# Tuning a minibinder against a polysaccharide biosynthesis protein

The target is a polysaccharide biosynthesis protein from the PVC group of bacteria, possibly just one domain of it, and the binder is a 67-residue helical miniprotein. All structures here are computed, and every effect on binding is a judgment drawn from those models rather than a measurement.

Target: MKTDGEIRIFLAATSGGHLTEGLALFGGLSGTKLIVFSEYGPRMETLDCEHYGYRRIKSPVLTMIPSFFKSLYLIAKTRPDWVVTTGAECGTAAILAAKLLFRKTIFVETASRYRTKTMSAKICYPLVDHFYVQTQEGLAIFGKKAEYIGGILA

Starting binder: SPYEGKSPEEQYLLRVKENIRSWASTFARLAEGYLRGDRALGRAAEILMRAYQNDDVDVDEFDRLLN

The binder lays its first helix across the target. Near one end, its Tyr12 and Leu13 rest against a greasy patch around target Trp82 and Ile106. Further along, binder Lys17 pairs with target Glu147, Ile20 nestles among target Leu25, Val108 and Tyr132, and Trp23 hydrogen-bonds to target Glu21. The end of the second helix and the following loop meet the target from Ser15 to His18.

Each round makes several swaps in the reference, the best design so far, and is compared with it.

Round 1. The predicted affinity of the Arg21Asn+Ala24Gly variant comes out far behind the starting design. Both original residues lie against target Gly150, and Arg21 also reaches target Ile149. The variant has no reliable docked position, so its contacts are unknown. Glycine tends to loosen helices, which may be part of the trouble.

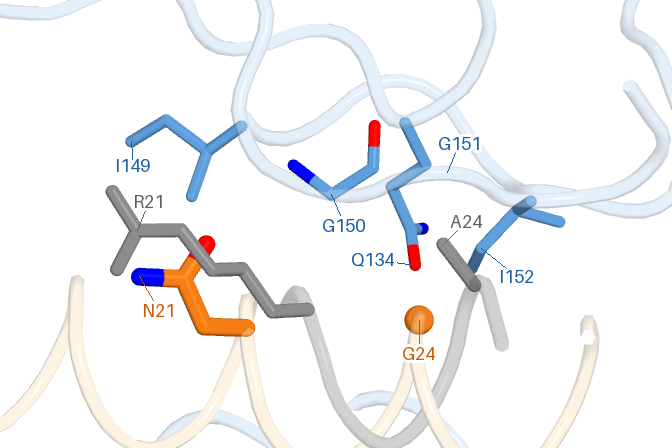
Arg21Asn+Ala24Gly near target Ile149, Gly150 and Gly151, with old side chains in gray, new ones in orange and target residues in blue. Each close-up shows one of several predicted models, with close polar atoms joined by dashes; some don't hold up in repeat predictions, and the text doesn't count them.

Round 2. There is reason to expect that Tyr12Met+Val16Tyr+Asn19Ile makes binding much weaker. The swaps remove a ring from the greasy patch, add bulk where Val16 meets target Phe26, and take away the amide that hydrogen-bonds to the backbone of target Ala24 and Leu25. Any of these could explain why the model cannot place the variant with confidence.

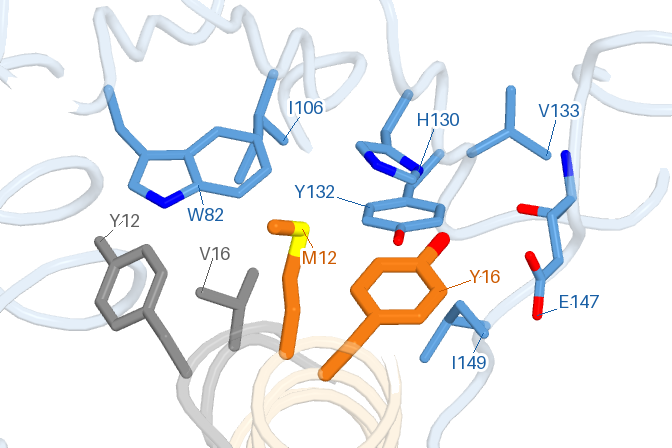
Tyr12Met+Val16Tyr, laid onto the earlier design's pose, near target Trp82, Ile106 and Tyr132.

Round 3. With Lys17Phe+Ile20Met+Trp23Ile in place, predicted binding falls sharply, and again no dependable pose emerges. Phenylalanine cannot form a salt bridge with target Glu147, and isoleucine cannot hydrogen-bond to target Glu21. With the well-surrounded Ile20 changing too, the blame cannot be divided.

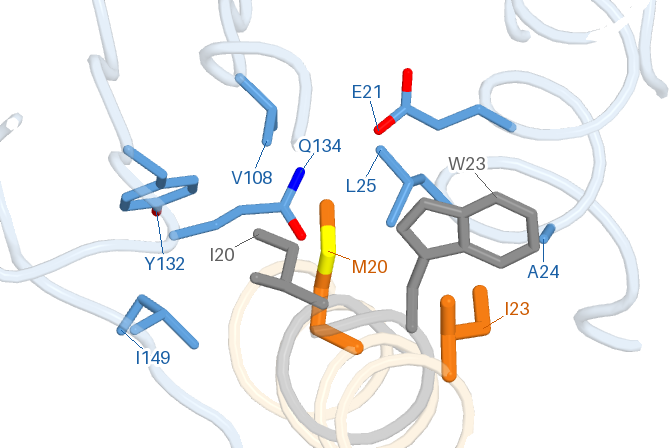
Ile20Met+Trp23Ile, laid onto the earlier design's pose, near target Glu21, Leu25 and Tyr132.

Round 4. Introduce Glu9Leu+Ala28Gly and what you get is a decline in predicted binding, with the docking uncertain. Glu9 lies on target Trp82 and pairs with target Lys104, a charge match leucine cannot make. Ala28 has no steady hold on the target, so any harm from glycine there probably comes through the helix.

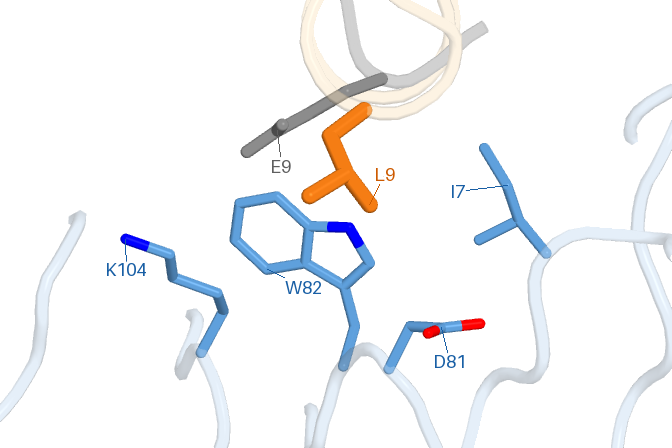
Glu9Leu near target Trp82 and Lys104.

Round 5. Leu13Ile+Lys17Arg in the binder leaves predicted binding about as is. Isoleucine covers the same target residues as leucine: Trp82, Ile106 and His130. Arginine keeps both the salt bridge to target Glu147 and the packing on Tyr132 and Ile149. Each swap preserves the chemistry, and the reference stays.

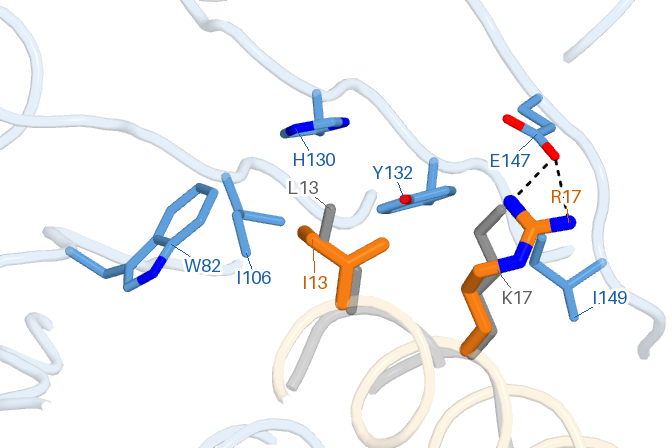
Leu13Ile+Lys17Arg near target Trp82, His130, Tyr132 and Glu147.

Round 6. Set against the reference, the computed affinity of Tyr12Phe+Phe27Leu+Asp60Asn comes out ahead. Phe12 stays in the greasy patch and picks up target Ile7, giving up Thr32 and the hydrogen bond to the target's Phe26 backbone. Leu27 loses the old ring's contact with target Ala111 and Ser112, position 60 makes no steady contact either way, and binder Pro8, Leu13 and Arg15 shed some packing. A ring without a hydroxyl may suit the patch better, but the contacts do not clearly explain the gain. All three swaps carry forward.

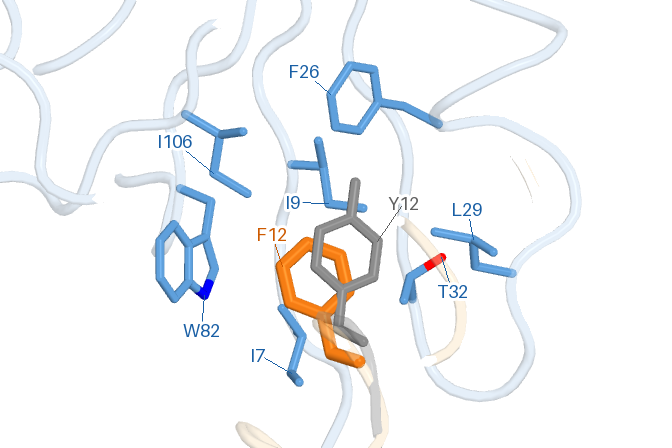
Tyr12Phe among target Ile7, Ile9, Leu29, Trp82 and Ile106.

Round 7. Expect Leu13Asn+Arg15Met+Lys17Asn to make binding much weaker. Asn13 only grazes target Trp82 and His130, where leucine sat snugly. Asn17 hydrogen-bonds to target Tyr132 but loses the Glu147 salt bridge, and binder Ile20 slips off target Val108 and Gln134. Met15's new contact with target Ser30 apparently cannot offset putting short polar groups where nonpolar packing and a charge pair had been.

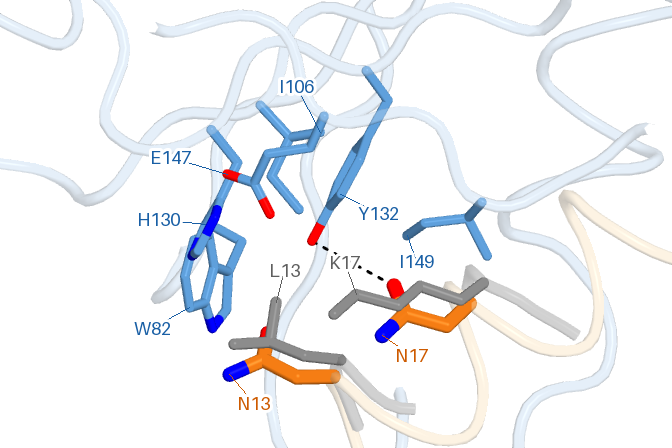
Leu13Asn+Lys17Asn near target Trp82, His130, Tyr132 and Glu147.

Round 8. With Arg21Tyr+Trp23His in place, modelled binding falls. Tyr21 lies on target Gly150 and Gly151 instead of Ile149. His23 keeps the hydrogen bond to target Glu21 but no longer covers target Ala24, and binder Val59 loses the contact it has by now with target Arg43. The hydrogen bond may be only part of what the larger tryptophan offers.

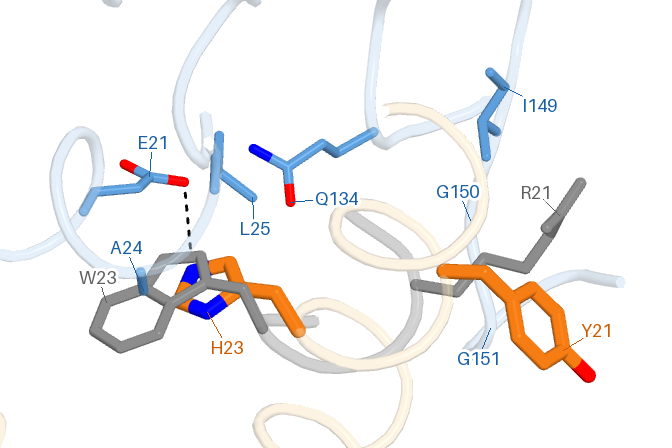
Arg21Tyr+Trp23His near target Glu21, Ala24, Leu25 and Gly150.

Round 9. Introduce Lys17Arg+Ile20Phe and the prediction shows no real shift in binding. Arg17 again pairs with target Glu147, though it leaves Tyr132, and Phe20 touches the same target residues as isoleucine. Binder Trp23 moves its hydrogen bond from target Glu21 to Gln134, while Arg21 comes off target Ile149. The site seems to have room for a ring, but the reference is unchanged.

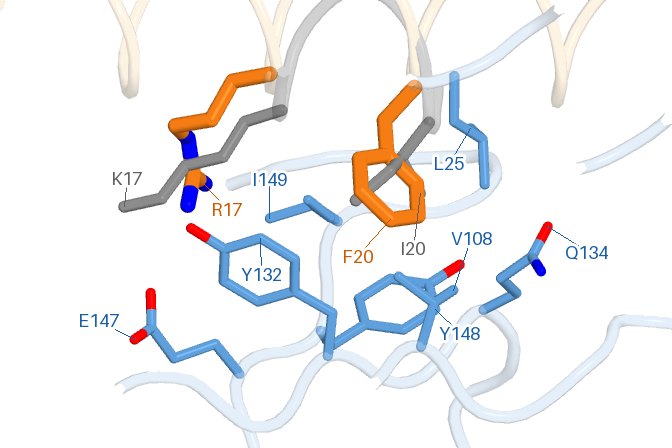
Lys17Arg+Ile20Phe near target Leu25, Val108, Tyr132 and Glu147.

Round 10. Trp23Pro+Ser25Leu in the binder is predicted to weaken binding greatly, leaving no trustworthy pose. Ser25 only brushes target Ile152, whereas Trp23 rests on target Glu21, Ala24 and Leu25. Proline is the likelier culprit, since it removes that ring and also interrupts the helix's backbone hydrogen bonding.

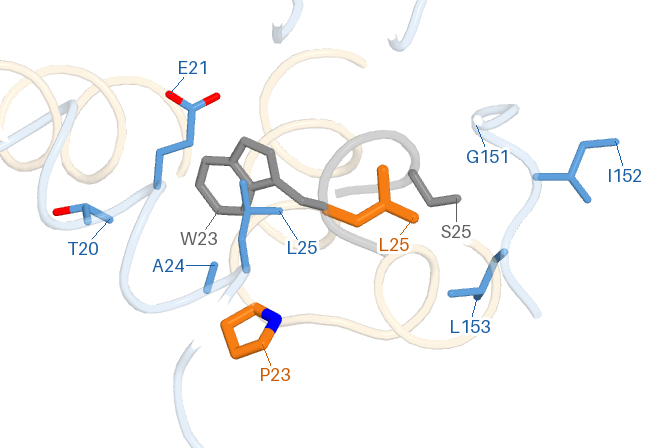
Trp23Pro+Ser25Leu, laid onto the earlier design's pose, near target Glu21, Leu25 and Ile152.

Round 11. The predicted affinity of the Arg15Gln+Leu27Phe+Val59Glu variant comes out about even. Gln15 settles on target Leu29 and hydrogen-bonds to the Ser30 backbone, Phe27 regains target Ala111 and Ser112, and Glu59 adds a salt bridge to target Arg43. Why these extra contacts bring no benefit is unclear, and the swaps are dropped.

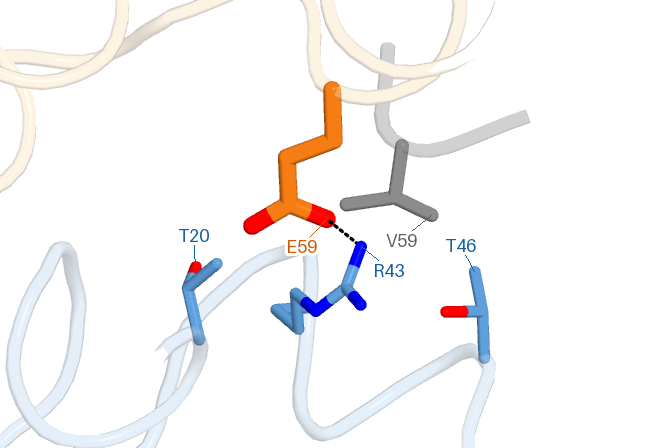
Val59Glu near target Thr20, Arg43 and Thr46.

Round 12. There is reason to expect weaker binding from Lys17Phe+Ala24Val+Asp56Arg. Phe17 trades target Glu147 and Tyr132 for Ile152 and Leu153, Val24 meets target Gln134 instead of Gly151, and Arg56 pairs with target Glu45. Meanwhile binder Trp23 and Tyr52 lose their hydrogen bonds to target Glu21, and Ala51 loses its bond to target Gly17. Those losses suggest that the binder has shifted in its seat.

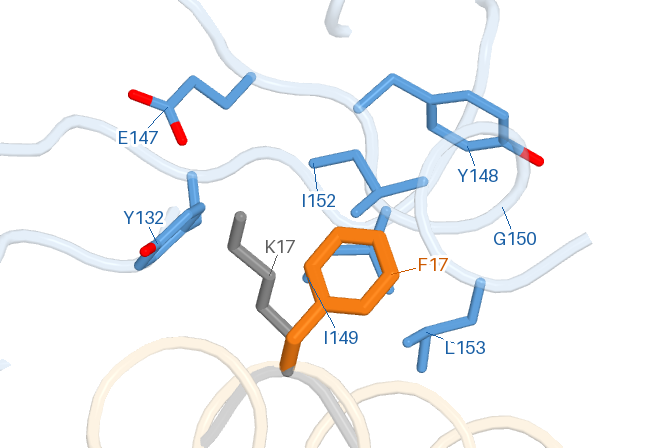
Lys17Phe near target Glu147, Ile149, Ile152 and Leu153.

Round 13. With Lys17Tyr+Ser25Met in place, computed binding falls. Tyr17 keeps target Ile149 but loses Tyr132 and the Glu147 salt bridge. Met25 finds no steady partner, and binder Arg21 lets go of target Ile149. Every variant without a positive charge at position 17 has fared worse, which points to the salt bridge, though other swaps always came along.

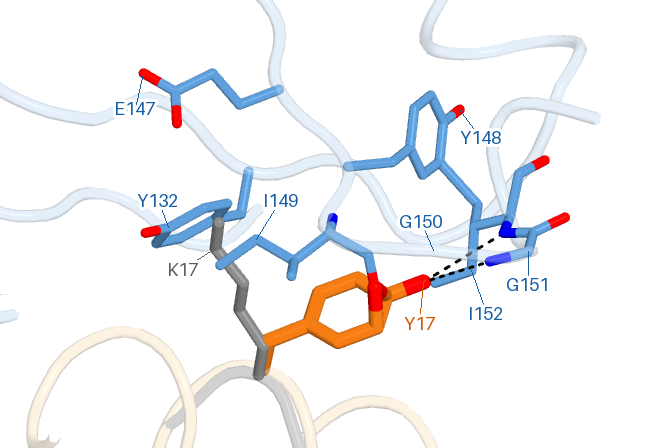
Lys17Tyr near target Tyr132, Glu147 and Ile149.

Round 14. Introduce Ala51Leu+Asp58Asn and what you get is a large improvement in predicted binding. Leu51 still packs on target Gly16, and its backbone now hydrogen-bonds to Gly16 as well as Gly17. Binder Tyr52 gains a backbone hydrogen bond to target Ser15, Leu48 reaches target Thr20, and Leu27 meets target Ala111. Leucine may seat the second helix more closely against these glycines. Position 58 makes no steady contact before or after, yet losing its charge could also matter. This variant becomes the reference.

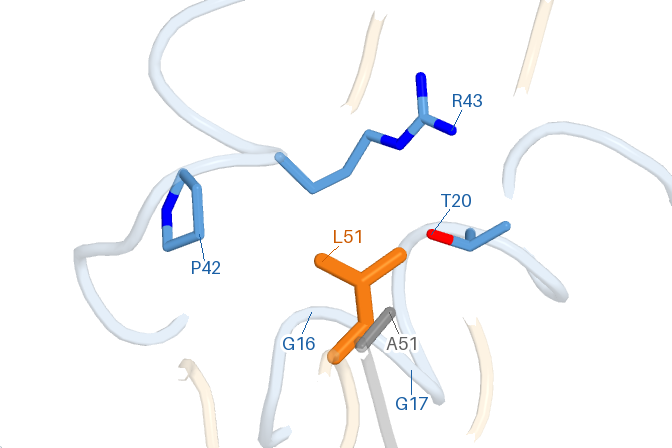
Ala51Leu near target Gly16, Gly17, Thr20 and Pro42.

Round 15. Arg21Gln+Asn54Gly+Asp55Lys in the binder leaves modelled binding roughly as is. Gln21 rests on target Gly150 and Gly151, where arginine only skimmed Ile149, and position 55 still just brushes target Pro42. Gly54 gives up asparagine's packing and its hydrogen bonds to target Gly16 and Glu39, while binder Tyr52 loses those to target Ser15 and Ser112. New packing, including binder Val57 on target Pro42, may compensate. The reference holds.

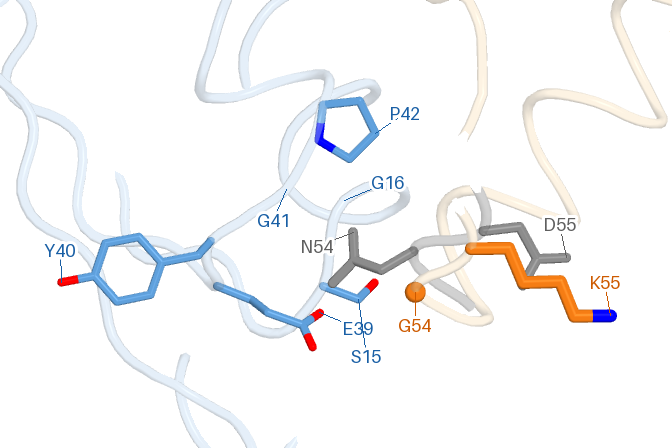
Asn54Gly+Asp55Lys near target Ser15, Gly16, Glu39 and Pro42.

Round 16. The predicted affinity of Phe12Tyr+Asp63Arg comes out far behind the reference. Tyr12 exchanges target Ile7 for Thr32, without recovering its original hydrogen bond. Arg63 breaks aspartate's salt bridge with target Arg43 and brings a like charge into the area. Despite some added packing elsewhere, binder Leu27 and Leu48 lose their contacts, and Ile20 loses a backbone hydrogen bond to target Gln134. The charge reversal is a plausible cause, but the restored hydroxyl may contribute.

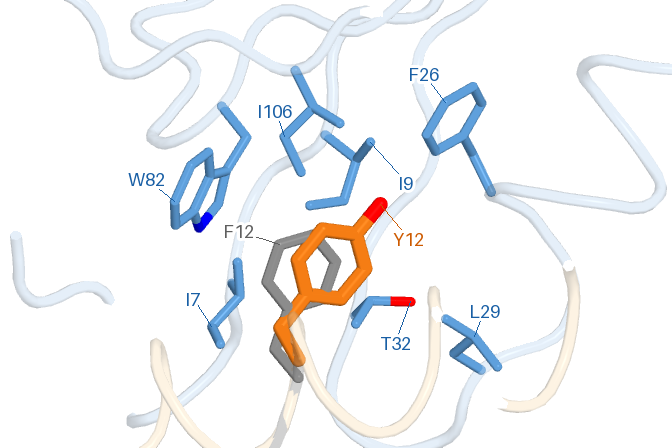
Phe12Tyr among target Ile7, Leu29, Thr32, Trp82 and Ile106.

The best design overall comes from round 14 and carries Tyr12Phe+Phe27Leu+Ala51Leu+Asp58Asn+Asp60Asn. Its interface is modelled with confidence, and it is predicted to bind far better than the starting design.

Final binder: SPYEGKSPEEQFLLRVKENIRSWASTLARLAEGYLRGDRALGRAAEILMRLYQNDDVNVNEFDRLLN

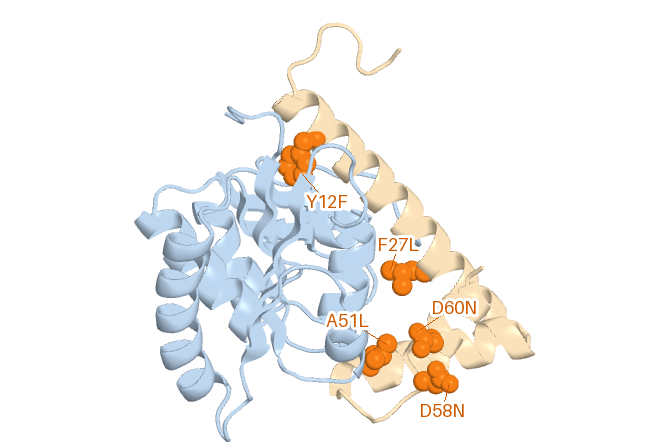
The whole final complex, with the target in pale blue, the binder in pale orange and side chains that differ from the start as orange spheres.

What does this target want? Swaps always came in groups, so each preference is an inference. Along the binder's first helix, the predictions favor nonpolar side chains: phenylalanine at 12 and leucine or isoleucine at 13 against target Trp82, and isoleucine or phenylalanine at 20. They favor tryptophan at 23, beside target Glu21 and Leu25. At the end of the second helix, they favor leucine at 51 against target Gly16 and Gly17, next to the unchanged Tyr52.

The predictions also favor matched charges, with binder Glu9 facing target Lys104, lysine or arginine at 17 facing target Glu147, and Asp63 facing target Arg43. They argue against removing or reversing those charges, putting a small polar residue at 13, shrinking Trp23, or placing glycine or proline in the first helix. Extra contacts at binder positions 15 and 59 bring no predicted gain in the combination tried.